# Editing an antibody Fv against an HNH domain-containing protein

The target was an HNH domain-containing protein: MAKTSKSANRCVYCGSEGPLTVDHVVPISRWREFGVRRMVLDNKSNRVWACLPCNHAKGSMSPQEWFERHPDYRERFLKEAKYLSDTVKRIAGLL

The starting Fv, numbered sequentially along each chain, was: VH: QVQLVQSGAEVKKPGASVKVSCKASGYTFDEGRINWMRQAPGQGLEWMGWIDTYDGGTTYADKFQGRVTFTLDTSISTAYMELSRLRSDDTAVYYCARYVLTEDKRLDEKWGQGTLVTVSS VL: DVVMTQSPLSLPVTLGQPASISCRSSQSSLFLRGKSLLHWYLQKPGQSPQLLIYLASNRAWGVPDRFSGSGSGTDFTLKISRVEAEDVGVYYCMQVLPGSSTFGQGTKLEIK

This is the structural model for those sequences.
């Protein structure tokens, strides 16, 4: 099992260290609006680690709404987010 | 609803080890951290550390480093805390807890019911 | 090394009256990009703790609006606008830092 990983874990959006929570990049509850099945979004390929403040502030915004408000978060997200599906990337405006 | 159910009370001798379980039900087990706390009789709360249920990463409070180990069994959605080289001042109720986010991203935190560990000779 | 100091440690209150509890940290939580990672908990008699306030000022799910939190940096306050019998218990603040979390000593609220 992994050992203590203090400084290795940072928010994918703002880069803060601290307690991270899972964020679904494309909000699962809005699956119909994006024209995909819920199971496509309820998947590890749509999950990132975000600090509680960012996760709270993002709420159920689409990734495009979120990044429009925070262009600096988009810039870091592009460097740090890994294993996202092409579907999620397309919805987020990254493909 | 997310629930955390812990194993039952234990009585131990000094020098022994104890392993407390914390079984999660409700939502996806691998989406967060399980925090461990303890509370000695008549005393306040003390944070012991956390385990990341996604990748098994851990952080231990300095006071417990070297004596505590957090583990997971994801097949039964259960986290474990093992404390070794027990002393009488390890007598406490031990808790597990995790964040739960509503769909509108309002935070709740679910706590287990607590596990009394008594260390006496 | 963080020390969290709560005041008062014992708080007798008359039903229906306001209550205020303070929490001071030896280390500013603003180091986390201006975000105050401070939480408030209530432990009712015989129960596990429950989250009341997170990020200094946000009510957790299901917490009545008579509870409010404020503060930043090193000084934080929990207020109850009108104390009810169900509010009896011990209140804890907790500051979260990247590699550690620290609880205050607790404030025991009782109805006098």
């Amino acid at each position: 099992m992994a050992k203590t990983s203090k400084s290795a874990n940072r928010c994918v959006y703002c880069g803060s260290e601290g307690p991270l929570t899972v964020d679904h990049v494309v909000p699962i509850s809005r699956w119909r609006e994006f024209g995909v099945r819920r199971m496509v979004l309820d998947n590890k390929s749509n999950r990132v680690w975000a600090c509680l403040p960012c996760n709270h502030a993002k709420g159920s915004m689409s990734p495009q709404e979120w990044f429009e408000r925070h262009p600096d978060y988009r810039e870091r997200f592009l460097k740090e987010a890994k294993y996202l599906s092409d579907t999620v990337k397309r919805i987020a405006g990254l493909l | 609803q997310v629930q955390l159910v812990q194993s039952g009370a234990e009585v131990k001798k000094p020098g022994a080890s104890v392993k407390v379980s914390c079984k999660a039900s409700g939502y996806t087990f691998d989406e967060g951290r399980i925090n461990w706390m303890r509370q000695a009789p008549g005393q306040g709360l003390e944070w012991m550390g956390w385990i990341d249920t996604y990748d098994g990463g851990t952080t231990y409070a300095d006071k417990f480093q070297g004596r505590v180990t957090f583990t997971l069994d994801t097949s039964i959605s259960t986290a474990y805390m093992e404390l070794s080289r027990l002393r009488s001042d390890d007598t406490a109720v031990y808790y597990c807890a995790r964040y739960v986010l509503t769909e509108d991203k309002r935070l709740d935190e679910k706590w287990g019911q607590g596990t009394l560990v008594t260390v006496s000779s | 090394d963080v020390v969290m100091t709560q005041s008062p440690l014992s708080l007798p209150v008359t039903l229906g009256q306001p209550a205020s509890i303070s929490c001071r940290s030896s280390q500013s939580s603003l180091f986390l990009r201006g975000k105050s990672l401070l939480h408030w908990y209530l432990q009712k008699p015989g129960q596990s703790p429950q989250l009341l306030i997170y990020l200094a000022s946000n009510r957790a799910w299901g917490v009545p609006d008579r509870f409010s939190g404020s503060g930043s940096g090193t000084d934080f306050t929990l207020k109850i606008s009108r104390v009810e019998a169900e509010d009896v218990g011990v209140y804890y603040c907790m500051q979260v830092l990247p590699g550690s979390s620290t609880f205050g000593q607790g404030t025991k609220l009782e109805i006098k």

All structures and rankings here were predicted by computation, and none was measured.

## Step 1: heavy-chain D30E

The edit lengthened heavy-chain D30, which formed a salt bridge from CDR-H1 to target K44. The variant ranked level with the start, which remained the running best. E30 only grazed target W49, and neighbouring heavy-chain E31 stopped packing against target R47. The bridge to K44 was apparently dispensable.

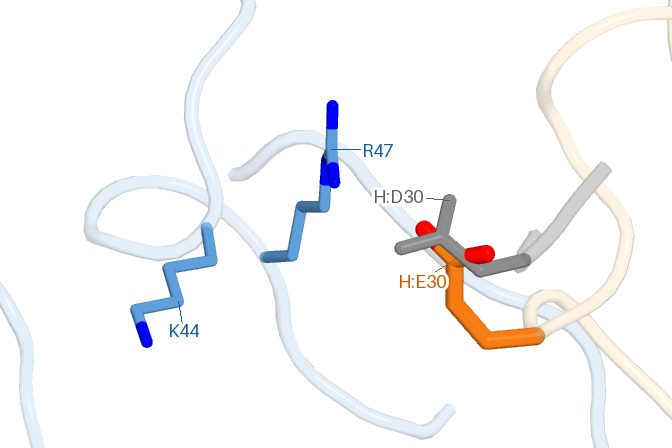
Heavy-chain D30E beside target K44 and R47, with the old side chain gray, the new one orange and target residues blue. In every panel, a dashed line is a polar contact in that particular model; some don't hold up in repeat predictions, and the text doesn't count them.

## Step 2: heavy-chain R33V and light-chain K35L

Two basic residues became hydrophobic: heavy-chain R33 in CDR-H1, which lay against target P19, and light-chain K35 in CDR-L1, which met target P53. The ranking hardly moved, and neither edit was kept. Both replacements held their proline contacts, which probably needed no charge. Heavy-chain W50 also reached P19, while heavy-chain D30 lost its bridge to target K44.

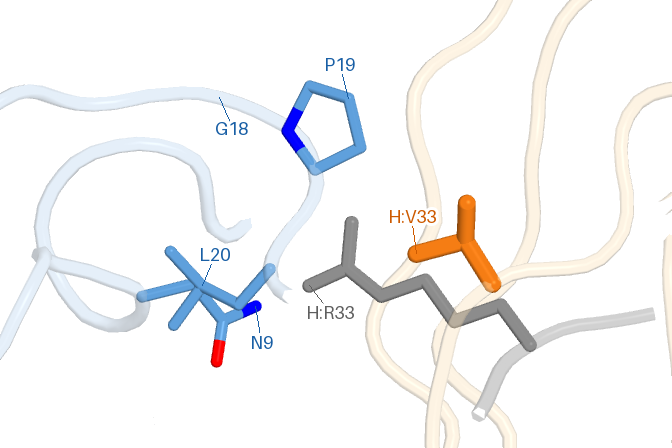
Heavy-chain R33V with target N9, G18, P19 and L20.

## Step 3: heavy-chain D30E/R33K

Both edits preserved charge, at heavy-chain D30, paired with target K44, and heavy-chain R33, resting on target P19. This variant ranked far lower than the running best. It could not be placed reliably on the target, so no contacts explained the drop. Since D30E alone had been neutral, the lysine or the combination was the likely cause.

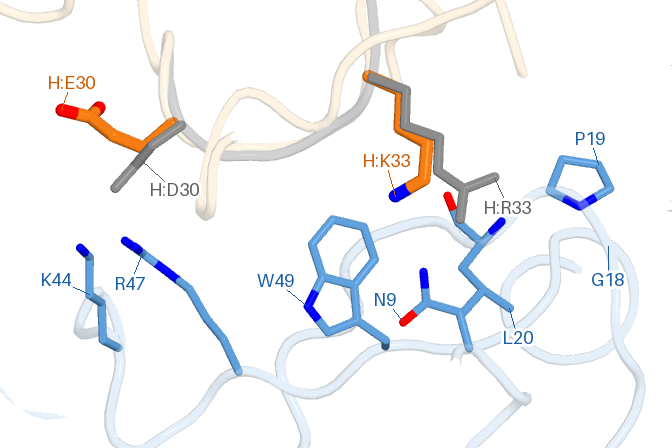
Heavy-chain D30E/R33K laid onto the earlier design's pose, near target P19, K44, R47 and W49.

## Step 4: light-chain R33H

Histidine replaced light-chain R33, a CDR-L1 residue that only brushed target C14. The design ranked higher and became the running best. H33 packed against target C14 and P53, and the pose shifted, bringing heavy-chain E103 onto target I28 and light-chain L37 onto target P19. A compact ring plausibly suited this cysteine and proline surface better than a long, charged side chain.

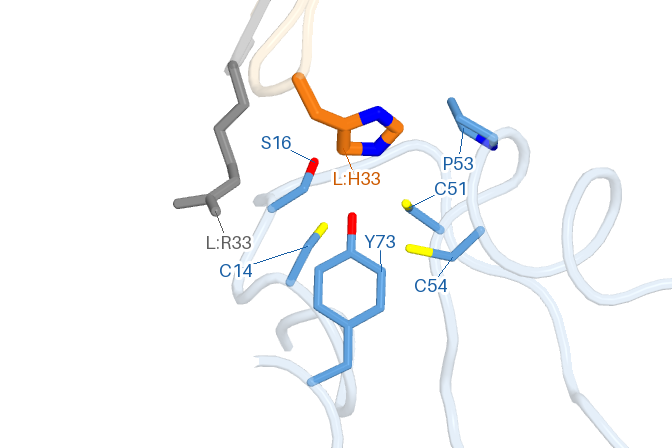
Light-chain R33H among target C14, C51, P53, C54 and Y73.

## Step 5: heavy-chain D55S and light-chain F31Y/L37M

In CDR-H2, heavy-chain D55 had hydrogen-bonded to target S7 and the backbone of A8 and N9. In CDR-L1, light-chain F31 had touched target G18, and L37 had covered target P19 and P53. With all three replaced, the design ranked lower.

S55 bonded only to N9. Y31 added a hydrogen bond to the G18 backbone and contact with P53, and M37 kept both prolines. Losing the aspartate's hold on the target backbone may have outweighed the gains, though no edit was isolated.

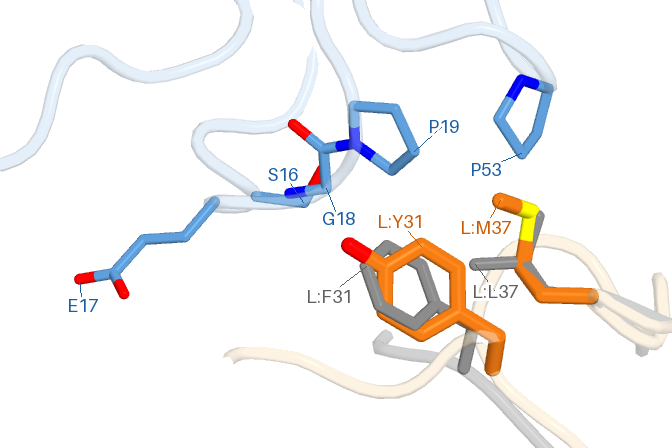
Light-chain F31Y/L37M with target S16, E17, G18, P19 and P53.

## Step 6: light-chain F31H/L55Q

More polar residues replaced light-chain F31, next to target G18, and light-chain L55, which sat in CDR-L2 against target L52, P53 and H56. The pair ranked far lower, and no dependable pose emerged. An amide on the leucine's largely nonpolar patch may have been costly, but this step could not separate the two edits.

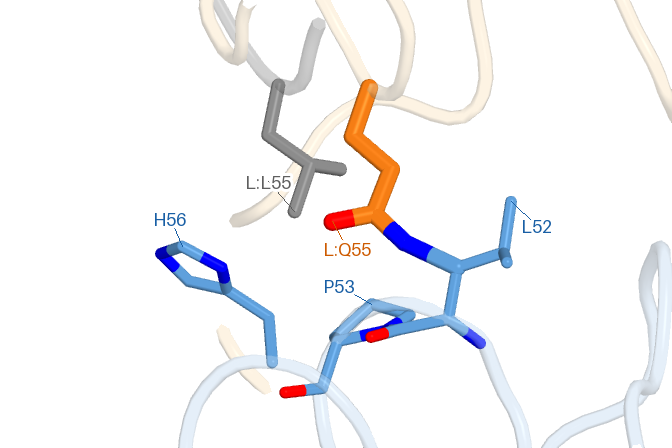
Light-chain L55Q facing target L52, P53 and H56.

## Step 7: heavy-chain D52S

Serine replaced heavy-chain D52, which touched and hydrogen-bonded to target S7 from CDR-H2. The rank was essentially unchanged, so D52 stayed. S52 made only glancing contact with S7, suggesting that this hydrogen bond contributed little.

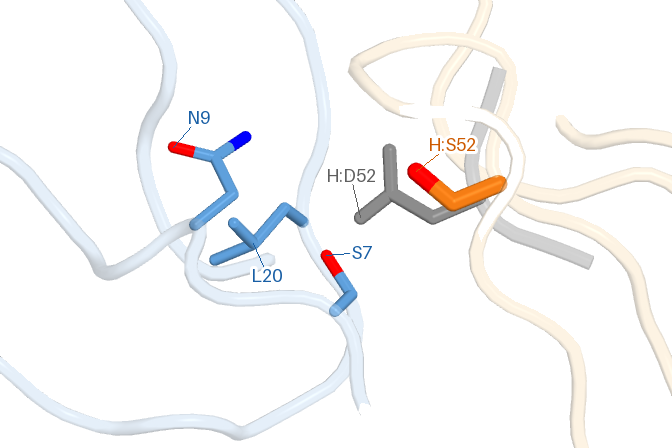
Heavy-chain D52S near target S7, N9 and L20.

## Step 8: heavy-chain T53E/Y99P

Heavy-chain T53 in CDR-H2 had just skimmed target W49, whereas heavy-chain Y99 in CDR-H3 had spread across target P19, T21 and L52. Changing them to glutamate and proline left the design ranked far lower.

Neither new residue kept a consistent contact. Heavy-chain L107 also came off target L52, and light-chain L37 off target P19. Proline removed a broad aromatic surface and may have distorted the loop, although the added charge could have contributed.

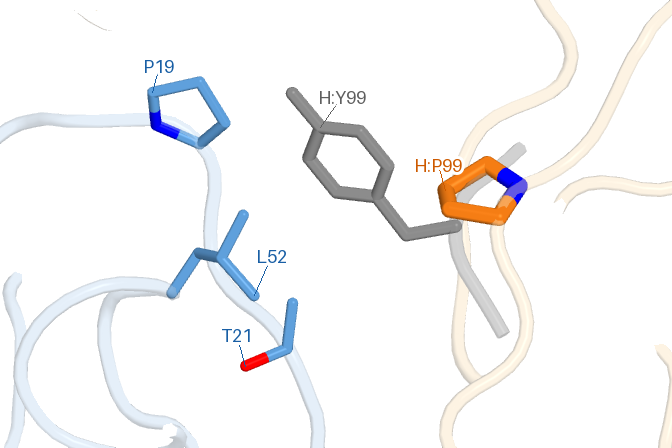
Heavy-chain Y99P with target P19, T21 and L52.

## Step 9: light-chain F31I/L32I/H33R

Three adjacent light-chain residues changed: F31, on target G18; L32, on target S16; and H33, on target C14 and P53. The result ranked lower than the running best.

I31 had no lasting contact, I32 reached target S16, C51 and P53, and R33 met target P53, C54 and Y73, hydrogen-bonding to the last. The pose shifted, separating heavy-chain Y99 from target L52, heavy-chain E103 from target I28 and light-chain L37 from P53. Local gains seemed to come at a cost elsewhere. That fitted the preference for histidine in step 4, though the isoleucines may have shared the blame.

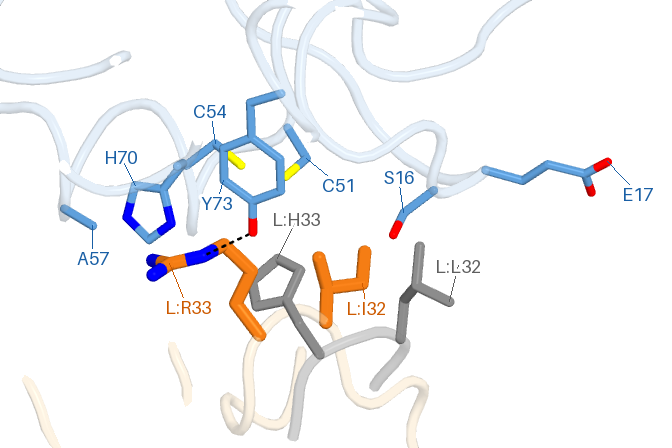
Light-chain L32I/H33R among target S16, C51, C54, H70 and Y73.

## Step 10: heavy-chain L107G

This edit removed the side chain of heavy-chain L107, which leaned on target L52 from CDR-H3. A far lower rank followed. G107 made no stable contact, and packing was also lost between heavy-chain L101, E103 and K105 and target T21, I28 and N55, respectively. The leucine probably provided a hydrophobic anchor and steadied the loop, neither of which a flexible glycine could do.

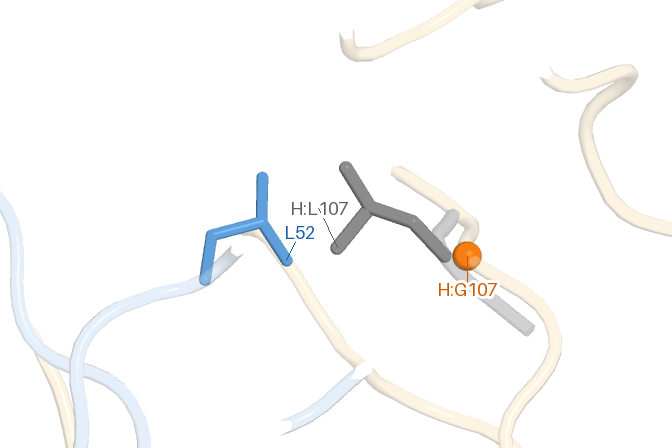
Heavy-chain L107G opposite target L52.

## Step 11: light-chain L55D

Aspartate took the place of light-chain L55 against target L52, P53 and H56. The variant ranked far lower. Its position on the target was uncertain, but this single edit showed how sensitive the site was. Burying a carboxylate against leucine and proline would likely strip away its water with little compensation.

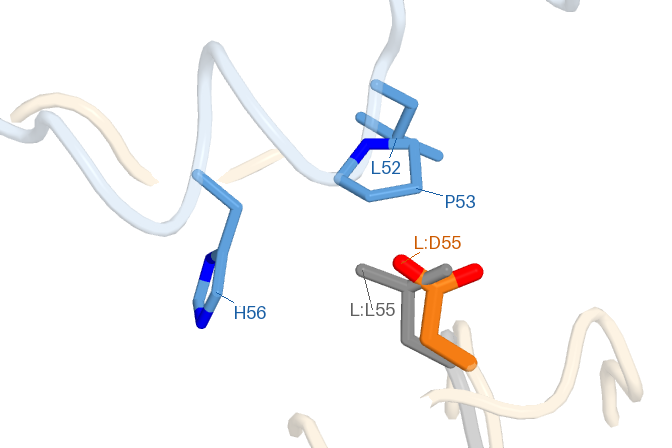
Light-chain L55D laid onto the earlier design's pose, beside target L52, P53 and H56.

## Step 12: heavy-chain Y54R and light-chain L55W

Arginine replaced heavy-chain Y54, which lay against target N9 and W49 from CDR-H2, and tryptophan replaced light-chain L55 on target L52, P53 and H56. Together they ranked far lower, without a trustworthy model of the complex. Tryptophan may have been too bulky for the leucine's place, or losing the aromatic contact with W49 may have mattered. Every variant lacking light-chain L55 had fallen sharply.

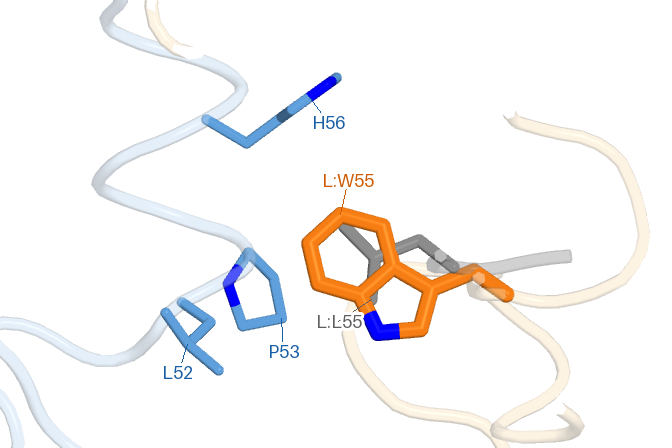
Light-chain L55W with target L52, P53 and H56.

## Step 13: heavy-chain T28I/R33V and light-chain S29L

All three edits introduced hydrophobic side chains. Heavy-chain T28 in CDR-H1 and light-chain S29 in CDR-L1 had no regular target contact, while heavy-chain R33 now hydrogen-bonded to the backbone of target E17. The combination ranked higher and was carried forward as the running best.

I28 grazed target K44 and R47, V33 brushed target L20, and L29 still had no partner. Light-chain F31 gained target P53, and light-chain H33 traded target C14 for A57, while heavy-chain E31 and Y99 lost target V22 and L52, respectively. These contacts did not clearly explain the rise, which may have reflected how the loops settled.

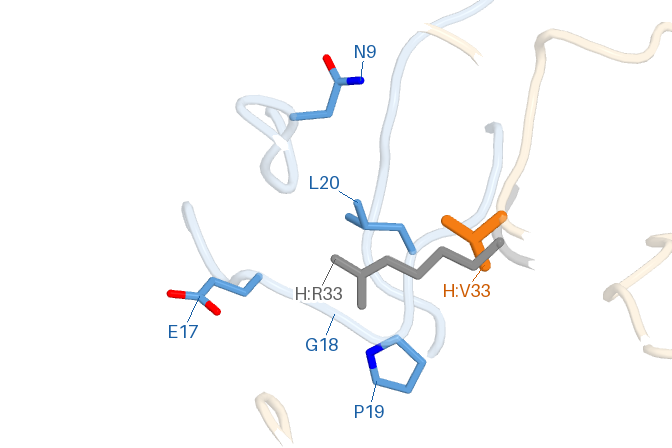
Heavy-chain R33V near target N9, E17, G18, P19 and L20.

## Step 14: light-chain F31H/L32V

Light-chain F31, by now against target S16 and P53, became histidine, and light-chain L32, against target C14, became valine. Ranking higher, this variant took over as the running best.

H31 hydrogen-bonded to S16 while staying on P53, and V32 touched both C14 and P53. Light-chain K35 also gained P53, though heavy-chain Y60 lost target T4. A ring able to hydrogen-bond, beside a smaller hydrophobic residue, plausibly fitted CDR-L1 more closely around the proline. Neither edit could be credited alone, but the result made L55Q the likelier culprit in step 6.

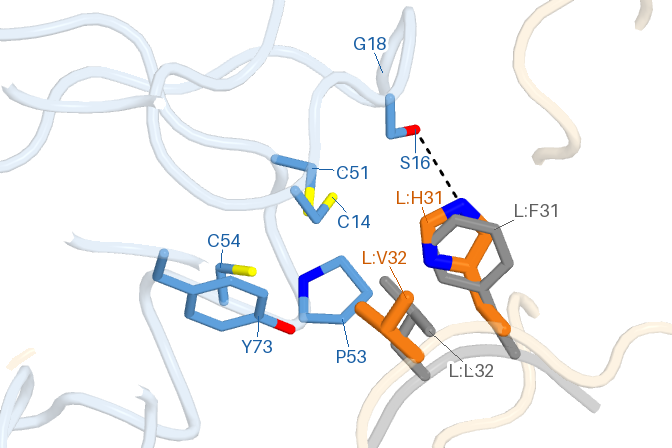
Light-chain F31H/L32V with target C14, S16, G18 and P53.

## Step 15: light-chain H33Y

Tyrosine replaced light-chain H33, which now nestled among target C54, A57, W66, H70 and Y73 and hydrogen-bonded to Y73. The edit ranked lower. Y33 kept all those contacts and added target P53, but light-chain V32 lost target C14 and light-chain K35 lost P53. The larger ring seemingly fitted at its neighbours' expense.

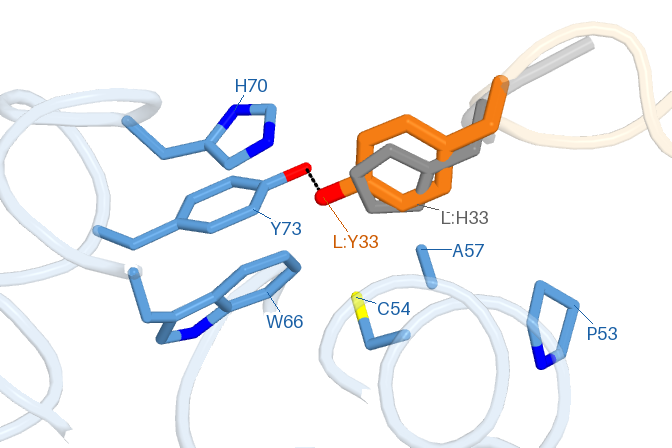
Light-chain H33Y among target P53, C54, A57, W66, H70 and Y73.

## Step 16: heavy-chain D52N/G57D/E103S

In CDR-H2, heavy-chain D52 had hydrogen-bonded to target S7 and N9, and heavy-chain G57 had skimmed target S5, K6 and S7. In CDR-H3, heavy-chain E103 had touched target I28 and formed a salt bridge with target R38. The triple edit ranked lower.

N52 lay against target W49, D57 bonded to S7, and S103 scarcely reached target S29. Heavy-chain W50 left S7, and heavy-chain D55 and T58 lost their bonds to the target backbone at A8 and S5. The missing salt bridge, the disturbed CDR-H2 network or both could have accounted for the decline.

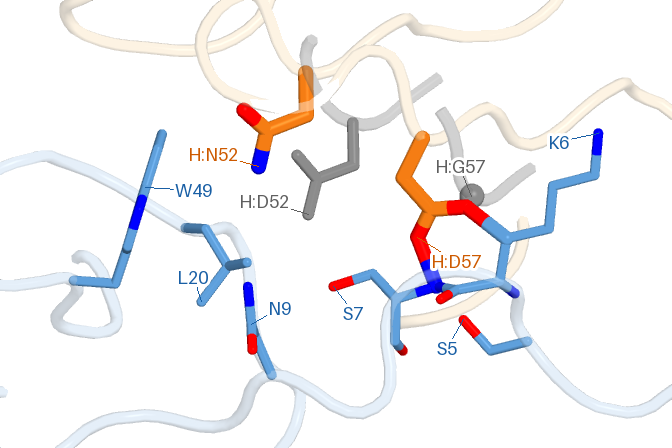
Heavy-chain D52N/G57D beside target S5, K6, S7, N9 and W49.

## Step 17: light-chain V32M/P98Y

Larger residues replaced light-chain V32, on target C14 and P53, and light-chain P98, which lightly met target S16, E17 and G18 from CDR-L3. The design ranked far lower than the running best.

M32 retained only C14. Y98 packed against E17 and G18, but light-chain V96 lost target P19. Heavy-chain D55 and Y99 gained contacts with target S7 and T21, so the contacts did not explain the size of the fall. Removing the proline may have loosened CDR-L3, or the added bulk may have fitted poorly.

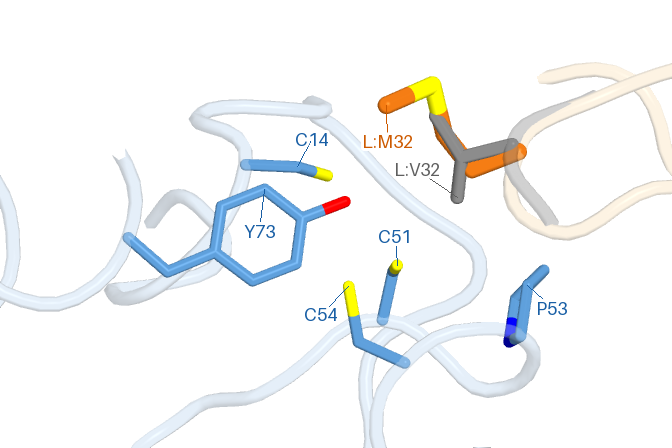
Light-chain V32M with target C14, C51, P53, C54 and Y73.

## The final design

The overall best came from step 14 and ranked far higher than the start, with a confidently predicted interface. It carried heavy-chain T28I/R33V and light-chain S29L/F31H/L32V/R33H.

Its sequence was: VH: QVQLVQSGAEVKKPGASVKVSCKASGYIFDEGVINWMRQAPGQGLEWMGWIDTYDGGTTYADKFQGRVTFTLDTSISTAYMELSRLRSDDTAVYYCARYVLTEDKRLDEKWGQGTLVTVSS VL: DVVMTQSPLSLPVTLGQPASISCRSSQSLLHVHGKSLLHWYLQKPGQSPQLLIYLASNRAWGVPDRFSGSGSGTDFTLKISRVEAEDVGVYYCMQVLPGSSTFGQGTKLEIK

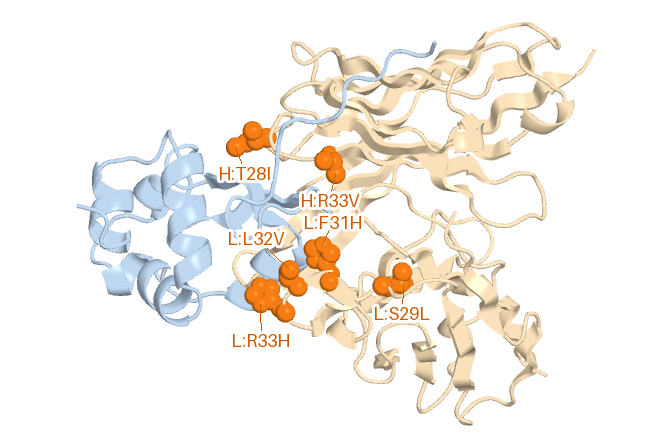
The whole final complex, with the target pale blue, the binder pale orange and side chains that differ from the start as orange spheres.

## What this target wanted from a binder

The predictions favored medium-sized hydrophobic side chains against target L52 and P53. Single edits supported leucine at light-chain 55 and heavy-chain 107 most directly. Heavy-chain Y99 and light-chain L37 and V96 extended the packing over target P19, though their individual contributions were not isolated.

In CDR-L1, the predictions favored compact residues: light-chain H33 bonding to target Y73 and, as a pair, H31 bonding to target S16 with V32 against target C14 and P53. Polar contacts surrounded this core, with heavy-chain D55 and T58 on the target backbone and heavy-chain E31, E103 and K105 paired with target R47, R38 and D23. Heavy-chain positions 30 and 52 tolerated glutamate and serine, respectively.

The changes to avoid, according to the predictions, were aspartate at light-chain 55, glycine at heavy-chain 107, and arginine or tyrosine at light-chain 33. Combined edits also argued against glutamine or tryptophan at light-chain 55 and proline at heavy-chain 99. An extra contact at one position often failed to help when other residues lost their packing.